User: The target is chicken vasotocin-neurophysin VT: ALGDTALRQCLPCGPGNRGRCFGPGICCGAELGCYLGTAETRRCAEEDYMPSPCQAGGQPCGSDGRCAANGVCCSADTCAMDAVCLEEGSEQAEEAAEKNLTVLDGAAGDLLLRLMHLANRQQQGKQPGL

The starting antibody Fv is: VH: EVQLVESGGGLVKPGGSLRLSCAASGFDFEDNTMHWVRQTPEKRLEWVATIRFIDGKSYFPDSVKGRFTISRDNAKNSLYLQMNSLRAEDTAVYYCARLGGVIIPLNNDPSGVWGQGTTVTVSS VL: DIVMTQTPLSLSVTPGQPASISCKSSQRLINHFGLDRLNWYLQKPGQSPQLLIYYASKRASGVPDRFSGSGSGTDFTLKISRVEAEDVGVYYCMQLSDKPFTFGGGTKVEIK

Computed backbone of the complex, before any changes:
Amino acid sequence: ALGDTALRQCLPCGPGNRGRCFGPGICCGAELGCYLGTAETRRCAEEDYMPSPCQAGGQPCGSDGRCAANGVCCSADTCAMDAVCLEEGSEQAEEAAEKNLTVLDGAAGDLLLRLMHLANRQQQGKQPGL
Amino acid sequence: EVQLVESGGGLVKPGGSLRLSCAASGFDFEDNTMHWVRQTPEKRLEWVATIRFIDGKSYFPDSVKGRFTISRDNAKNSLYLQMNSLRAEDTAVYYCARLGGVIIPLNNDPSGVWGQGTTVTVSS
Amino acid sequence: DIVMTQTPLSLSVTPGQPASISCKSSQRLINHFGLDRLNWYLQKPGQSPQLLIYYASKRASGVPDRFSGSGSGTDFTLKISRVEAEDVGVYYCMQLSDKPFTFGGGTKVEIK
Repeated sequence: ALGDTALRQCLPCGPGNRGRCFGPGICCGAELGCYLGTAETRRCAEEDYMPSPCQAGGQPCGSDGRCAANGVCCSADTCAMDAVCLEEGSEQAEEAAEKNLTVLDGAAGDLLLRLMHLANRQQQGKQPGL
Repeated sequence: EVQLVESGGGLVKPGGSLRLSCAASGFDFEDNTMHWVRQTPEKRLEWVATIRFIDGKSYFPDSVKGRFTISRDNAKNSLYLQMNSLRAEDTAVYYCARLGGVIIPLNNDPSGVWGQGTTVTVSS
Repeated sequence: DIVMTQTPLSLSVTPGQPASISCKSSQRLINHFGLDRLNWYLQKPGQSPQLLIYYASKRASGVPDRFSGSGSGTDFTLKISRVEAEDVGVYYCMQLSDKPFTFGGGTKVEIK
């Protein structure tokens, strides 16, 4: 019933349909990590044409996101490293997030990934020591 | 280069039929939801039909529902609009379109593409 | 049906000056991802429409950065920071939030 879950799962995506769409250009799976703006995300634009809303991911994180992969928080148009999304026993957040983010090839994709890493390191550096 | 080329327009009497075709090139047609949009003589734009790539489901506004059919042939990179029971208000330039919108830009896949249009005139 | 209202209907701009076009919808355009499904198109004289802005604020590939989109919910704005001769034409907003998909009535931009 609606009181339990309410929302359908978002469209499957990525290799072997093992991911779920978090936004029109974002495909993530627990074992896949996240693809941003790659061929694997093409299907996710179809959510704009689906008749009912969906939800992907589990734990809320960031301002409007949900945990999408180990160490990664995604909203509909962006993903960022977020320690809230770390699984127990994971090593460093930046290493886990780096392995779980795949962006489009080329200089633009590489720049986007590096900016996301720098932003997360700045946030972690401001947090109390561990 | 990405192109859409429409054909099949013409003059037809009310109640008649026309079949419009759209030839696509320069992109993976089978992975794209496609649309028909028309521009009336008053220059207003009206959405006419959508066919989703993921499952082939089609959608229409009430003004054409039941009279128009949209279809695609992925092997020929072609989109079609079958128009039946045509009325004077169907007079317009008909565009085949990929309406666009990718949240993260892709260098080799431009977002929105419209054809040059094909003119349909419905008059007695 | 979602009604899209554009203002002004026409706009005469001195070259190099800014221009601003408003598009208001009769209901919110946010989709289930929380994104505003609002596109802006330009139809230059004698040409087909071309995409300028999607998701209210994202510039399409190849669109100069003097074009910017803003707004959310029901109120959206397209701005041209410095109008050039090649920007002449009719600008349309389009909502893709709910069927039937609908366009604004257009805003004609001219150089004076």

Where do they meet?

Reply: All structures and binding effects here are computed, not measured. Numbering runs sequentially along each chain; antibody residues are marked heavy or light, and the rest are the target's.

Light Phe33 lies against Phe22, Gly23, Pro24, Glu47, Cys54 and Ala76. Heavy Thr33, heavy His35, heavy Arg52 and light Phe101 surround Tyr49. Salt bridges join light Arg37 to Asp48, light Lys58 to Asp77, and heavy Asp109 to Arg42.

User: What does heavy I104N do?

Reply: It scores level with the start and is not kept. In CDR-H3, isoleucine rests against Leu36 and Gly37, whereas asparagine hydrogen-bonds to Asp110. The polar contact may offset the lost packing.

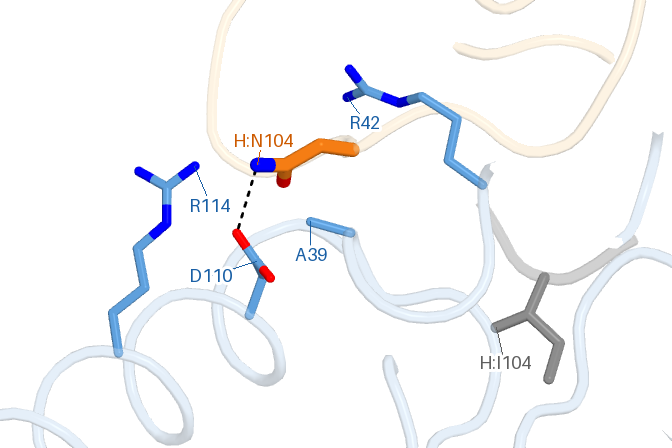
Heavy I104N near Arg42 and Asp110, with the old side chain gray, the new one orange and target residues blue. Dashes in these pictures mark polar contacts in a single prediction; the text follows the consensus of the predictions, so the two can differ.

User: And light F33K?

Reply: This mutant is predicted to bind worse. The CDR-L1 ring covered the patch around Phe22 and Pro24, and with lysine no reliable pose emerges. A flexible, charged side chain probably suits that largely nonpolar surface poorly.

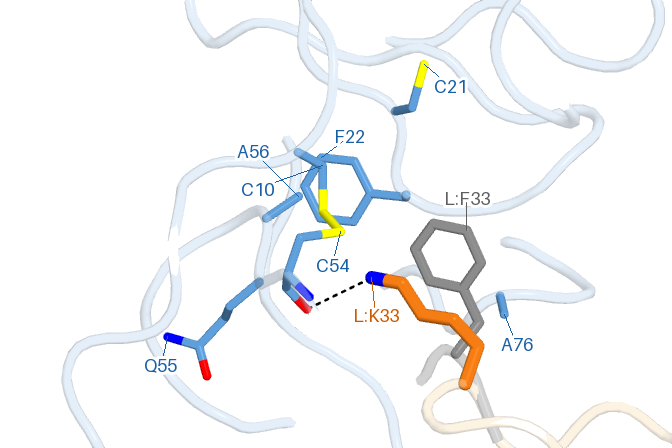
Light F33K near Phe22, Cys54 and Ala76.

User: What about light F101Y?

Reply: Predicted binding is about the same, so the start stands. Either ring in CDR-L3 lies against Tyr49, and the added hydroxyl finds no hydrogen-bond partner on the target.

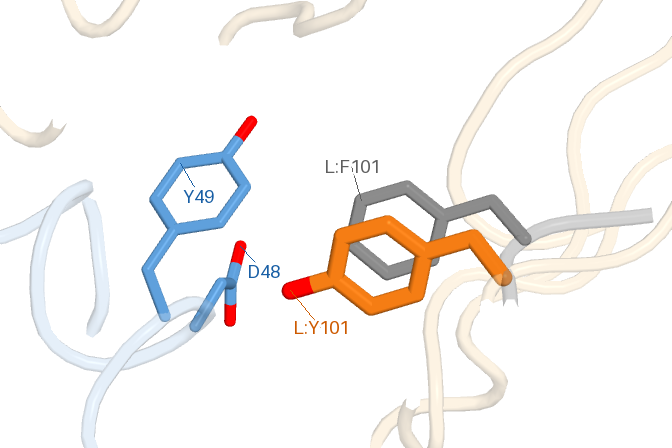
Light F101Y beside Asp48 and Tyr49.

User: Heavy H35M with light R37I and L96M?

Reply: They score on a par with the start and are dropped. Heavy Met35 touches Tyr49 without histidine's hydrogen bond, and light Ile37 touches Asp48 without arginine's salt bridge. Light Met96 makes fuller contact with Tyr49 than leucine did, perhaps compensating.

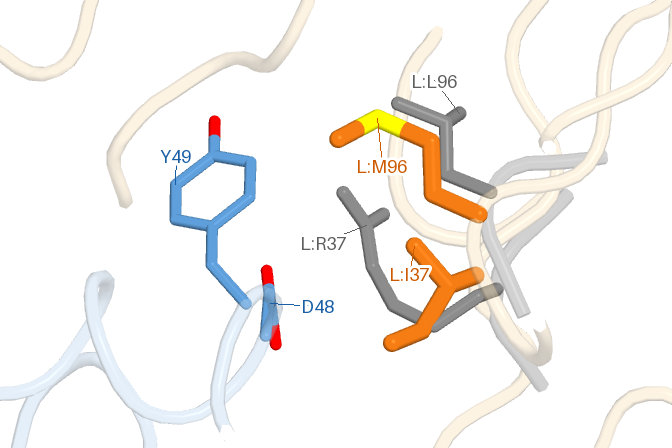
Light R37I and L96M beside Asp48 and Tyr49.

User: How do heavy D31E and light K99Y fare?

Reply: The pair is predicted to bind better and becomes the best design so far. In CDR-L3, lysine only grazed Tyr49, while tyrosine hydrogen-bonds to its backbone. In CDR-H1, the longer acid trades a faint contact with Arg42 for faint ones with Arg43 and Glu46. The new hydrogen bond may help, but neither swap is tested alone.

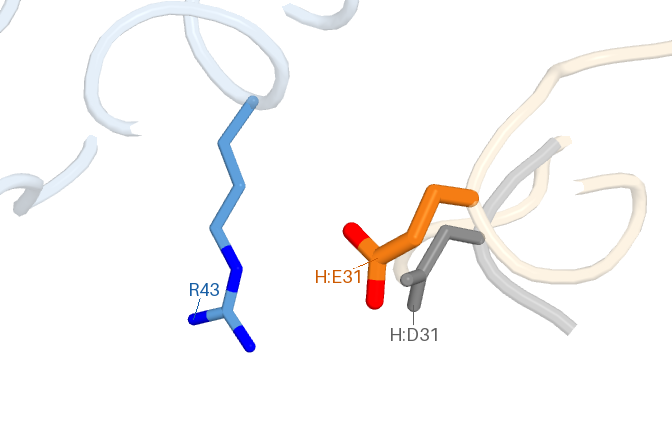
Heavy D31E near Arg43.

User: What about heavy R52L and L106G with light K58R?

Reply: This mutant scores above the best design so far, and all three swaps carry forward. Heavy Leu52 in CDR-H2 stays against Tyr49, giving up arginine's hydrogen bond to that backbone and its contact with Met50. Nearby, heavy Tyr59 now meets Pro51. Heavy position 106 has no stable contact before or after, and light position 58 still just brushes Asp77. A compact, nonpolar leucine may suit the Tyr49 ring, though the credit cannot be divided.

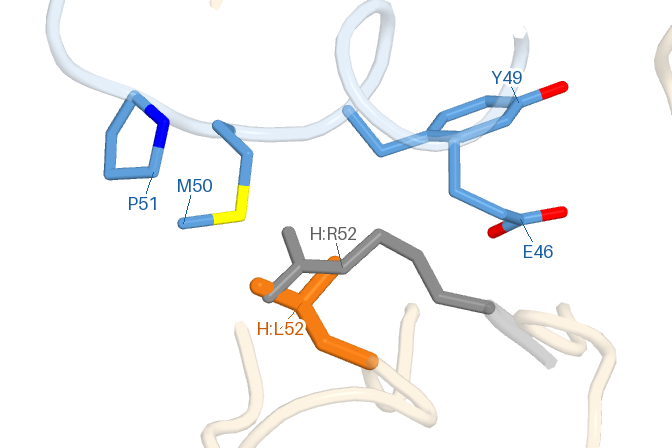
Heavy R52L among Glu46, Tyr49, Met50 and Pro51.

User: Heavy H35G and V102E with light H32V?

Reply: Together they are predicted to bind worse. Glycine removes heavy His35's packing against Tyr49, while light Val32 still touches Pro53 and Cys54. Heavy Glu102 turns a faint contact with Arg42 into a salt bridge, but the pose moves and light Phe33 loses Cys54 and Ala76. The lost packing may outweigh the new charge pair.

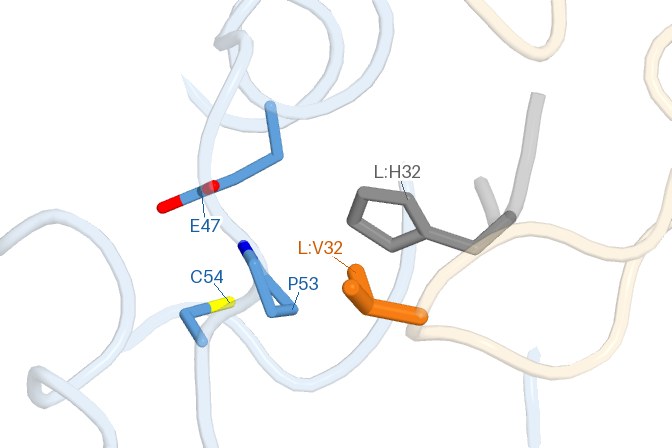
Light H32V near Glu47, Pro53 and Cys54.

User: What happens with heavy N32S and D109E?

Reply: Predicted binding hardly changes, and neither is kept. Heavy Ser32 hydrogen-bonds to Arg42 and heavy Glu109 forms a salt bridge with it, where their predecessors made little contact in the best design so far. Light Phe33 loses Pro24, possibly cancelling any benefit.

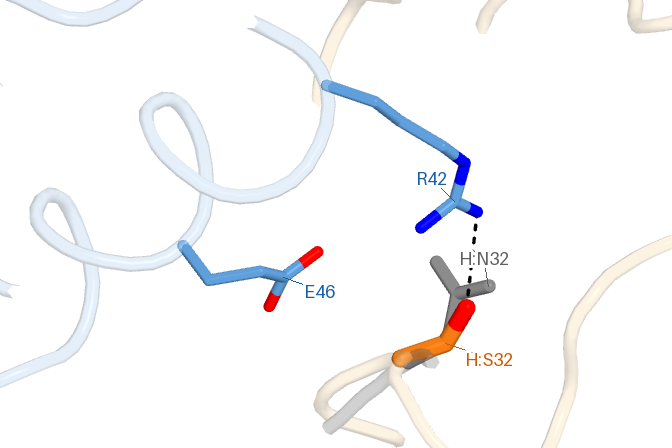
Heavy N32S near Arg42 and Glu46.

User: And heavy I54Y and I104L with light Y99I?

Reply: That combination scores below the best design so far. Light Ile99 touches Pro51 but lacks the hydroxyl to bond with Tyr49's backbone. Heavy Tyr54 exchanges Met50 for Arg43 and a backbone hydrogen bond to Glu46, and heavy position 104 moves from Gly37 to Arg42. Heavy Leu52 and heavy Gly100 also let go of Tyr49, so a looser hold there is a plausible cause.

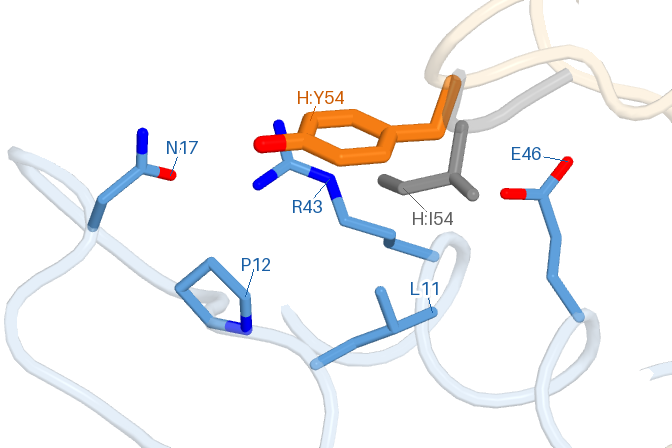
Heavy I54Y near Leu11, Arg43 and Glu46.

User: What does light S97L do?

Reply: It is predicted to bind better and joins the best design so far. Neither serine nor leucine at this CDR-L3 position holds a contact with the target. Elsewhere, heavy Phe53 and heavy Ile54 gain backbone hydrogen bonds to Glu46. The effect may be indirect; the contacts do not show how it arises.

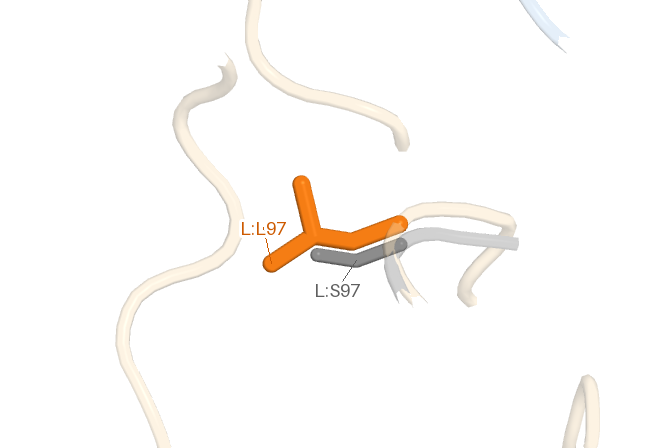
Light S97L, with no target residue near enough to draw.

User: Heavy I104L by itself?

Reply: It scores about the same, so isoleucine stays. Both lie against Arg42, as one might expect of side chains so alike in size and chemistry.

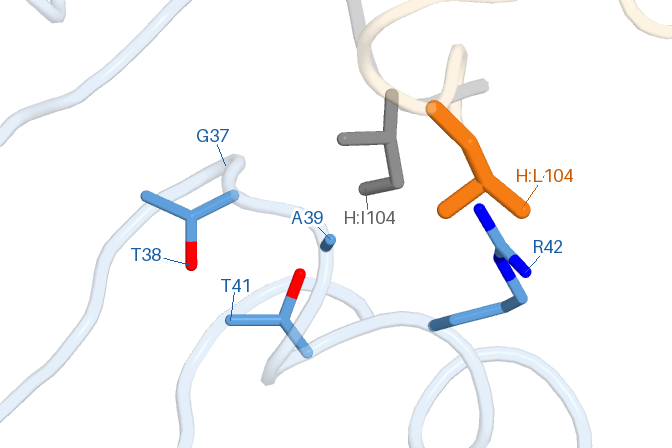
Heavy I104L near Gly37, Ala39 and Arg42.

User: How about heavy I104Y with light Y55K?

Reply: The mutant is predicted to bind about as well and is set aside. Heavy Tyr104 adds packing from Gly37 to Ala39 and a hydrogen bond to Arg42. In CDR-L2, light Lys55 forms a salt bridge with Asp48, replacing a ring that hydrogen-bonded there and touched Pro24. Light Arg37 loses its own bridge to Asp48, so gains and losses may balance.

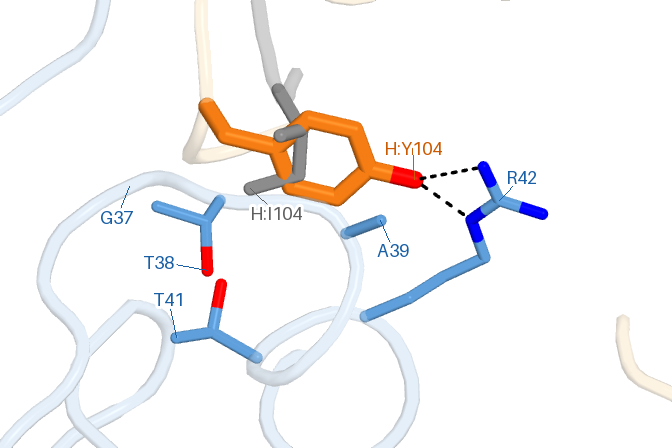
Heavy I104Y beside Gly37, Thr38, Ala39 and Arg42.

User: Heavy H35Y with light F33T?

Reply: These score far below the best design so far. Heavy His35 lay against Tyr49 and light Phe33 covered the Phe22 patch; the mutant cannot be placed with confidence. Threonine may be too small for the patch, and tyrosine may crowd Tyr49, but their effects are not separated.

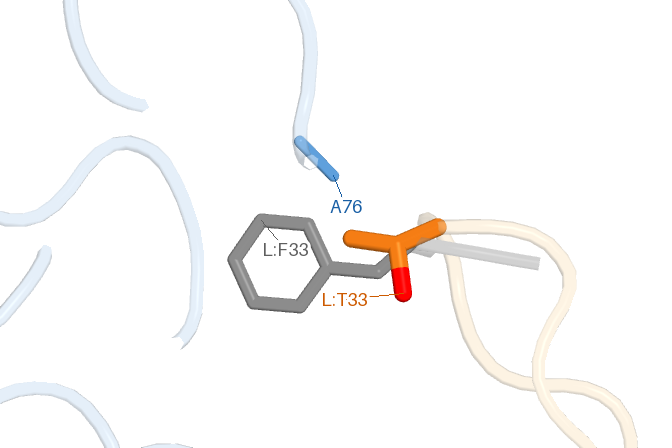
Light F33T near Ala76.

User: And heavy I54V and D109Y with light Y99H?

Reply: This set is predicted to bind worse. Light His99 preserves tyrosine's contacts, and heavy Val54 keeps Glu46 while adding Arg43. Heavy Tyr109 gives up the salt bridge with Arg42, and heavy Asp55 comes close to the likewise negative Glu46. These charge changes may contribute, though no single swap can be blamed.

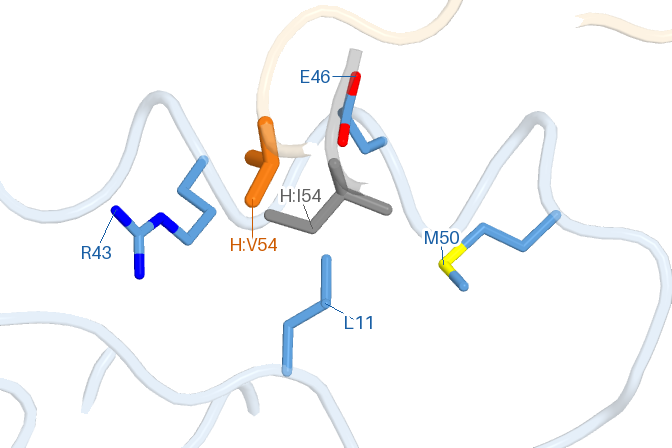
Heavy I54V near Arg43 and Glu46.

User: What about heavy L52G with light R58K and F101Y?

Reply: They score even with the best design so far, which stays. Heavy Gly52 loses leucine's packing against Tyr49 and only skims Glu46. Light Lys58 keeps the Asp77 salt bridge, and light Tyr101 remains against Tyr49. The contacts do not explain why losing leucine costs so little.

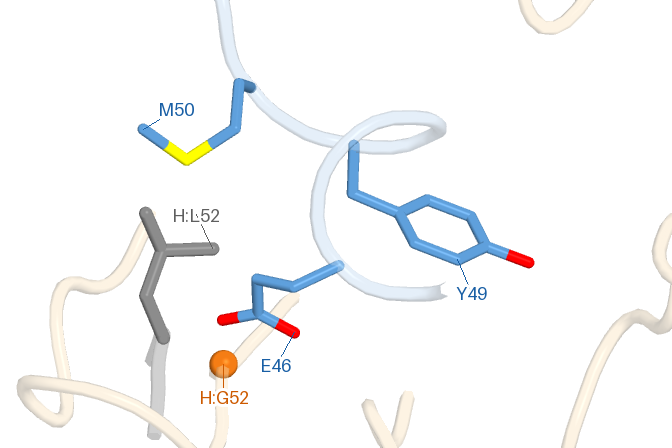
Heavy L52G near Glu46, Tyr49 and Met50.

User: Which design is best overall?

Reply: The one carrying heavy D31E, R52L and L106G with light K58R, S97L and K99Y. It is predicted to bind far better than the start, with a confidently modelled interface: VH: EVQLVESGGGLVKPGGSLRLSCAASGFDFEENTMHWVRQTPEKRLEWVATILFIDGKSYFPDSVKGRFTISRDNAKNSLYLQMNSLRAEDTAVYYCARLGGVIIPGNNDPSGVWGQGTTVTVSS VL: DIVMTQTPLSLSVTPGQPASISCKSSQRLINHFGLDRLNWYLQKPGQSPQLLIYYASRRASGVPDRFSGSGSGTDFTLKISRVEAEDVGVYYCMQLLDYPFTFGGGTKVEIK

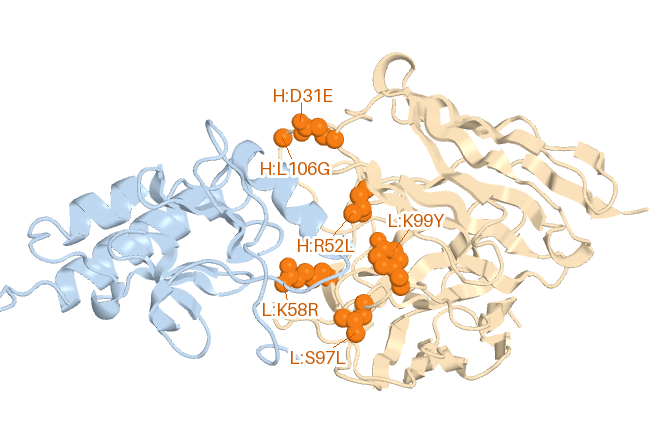
The final complex, with the target pale blue, the binder pale orange and changed side chains as orange spheres.

User: What does this target want from a binder?

Reply: The predictions favor an aromatic ring at light 33 over the patch around Phe22, Pro24 and Cys54. They favor enclosing Tyr49 with heavy Thr33, heavy His35 and a ring at light 101, while light Tyr99 bonds to its backbone. Leucine is favored at light 97, apparently indirectly, whereas heavy 52 and heavy 104 tolerate varied side chains.

Around this core, the best model pairs acids at heavy 31 and 109 with Arg43 and Arg42, and bases at light 37 and 58 with Asp48 and Asp77. The CDR-H2 backbone hydrogen-bonds to Glu46.

The clearest thing to avoid is lysine at light 33. Threonine there, glycine or tyrosine at heavy 35, and replacements for heavy Ile54 or light Tyr99 are also suspect, though seen only alongside other swaps. An extra salt bridge does not reliably improve predicted binding, especially when core packing is lost.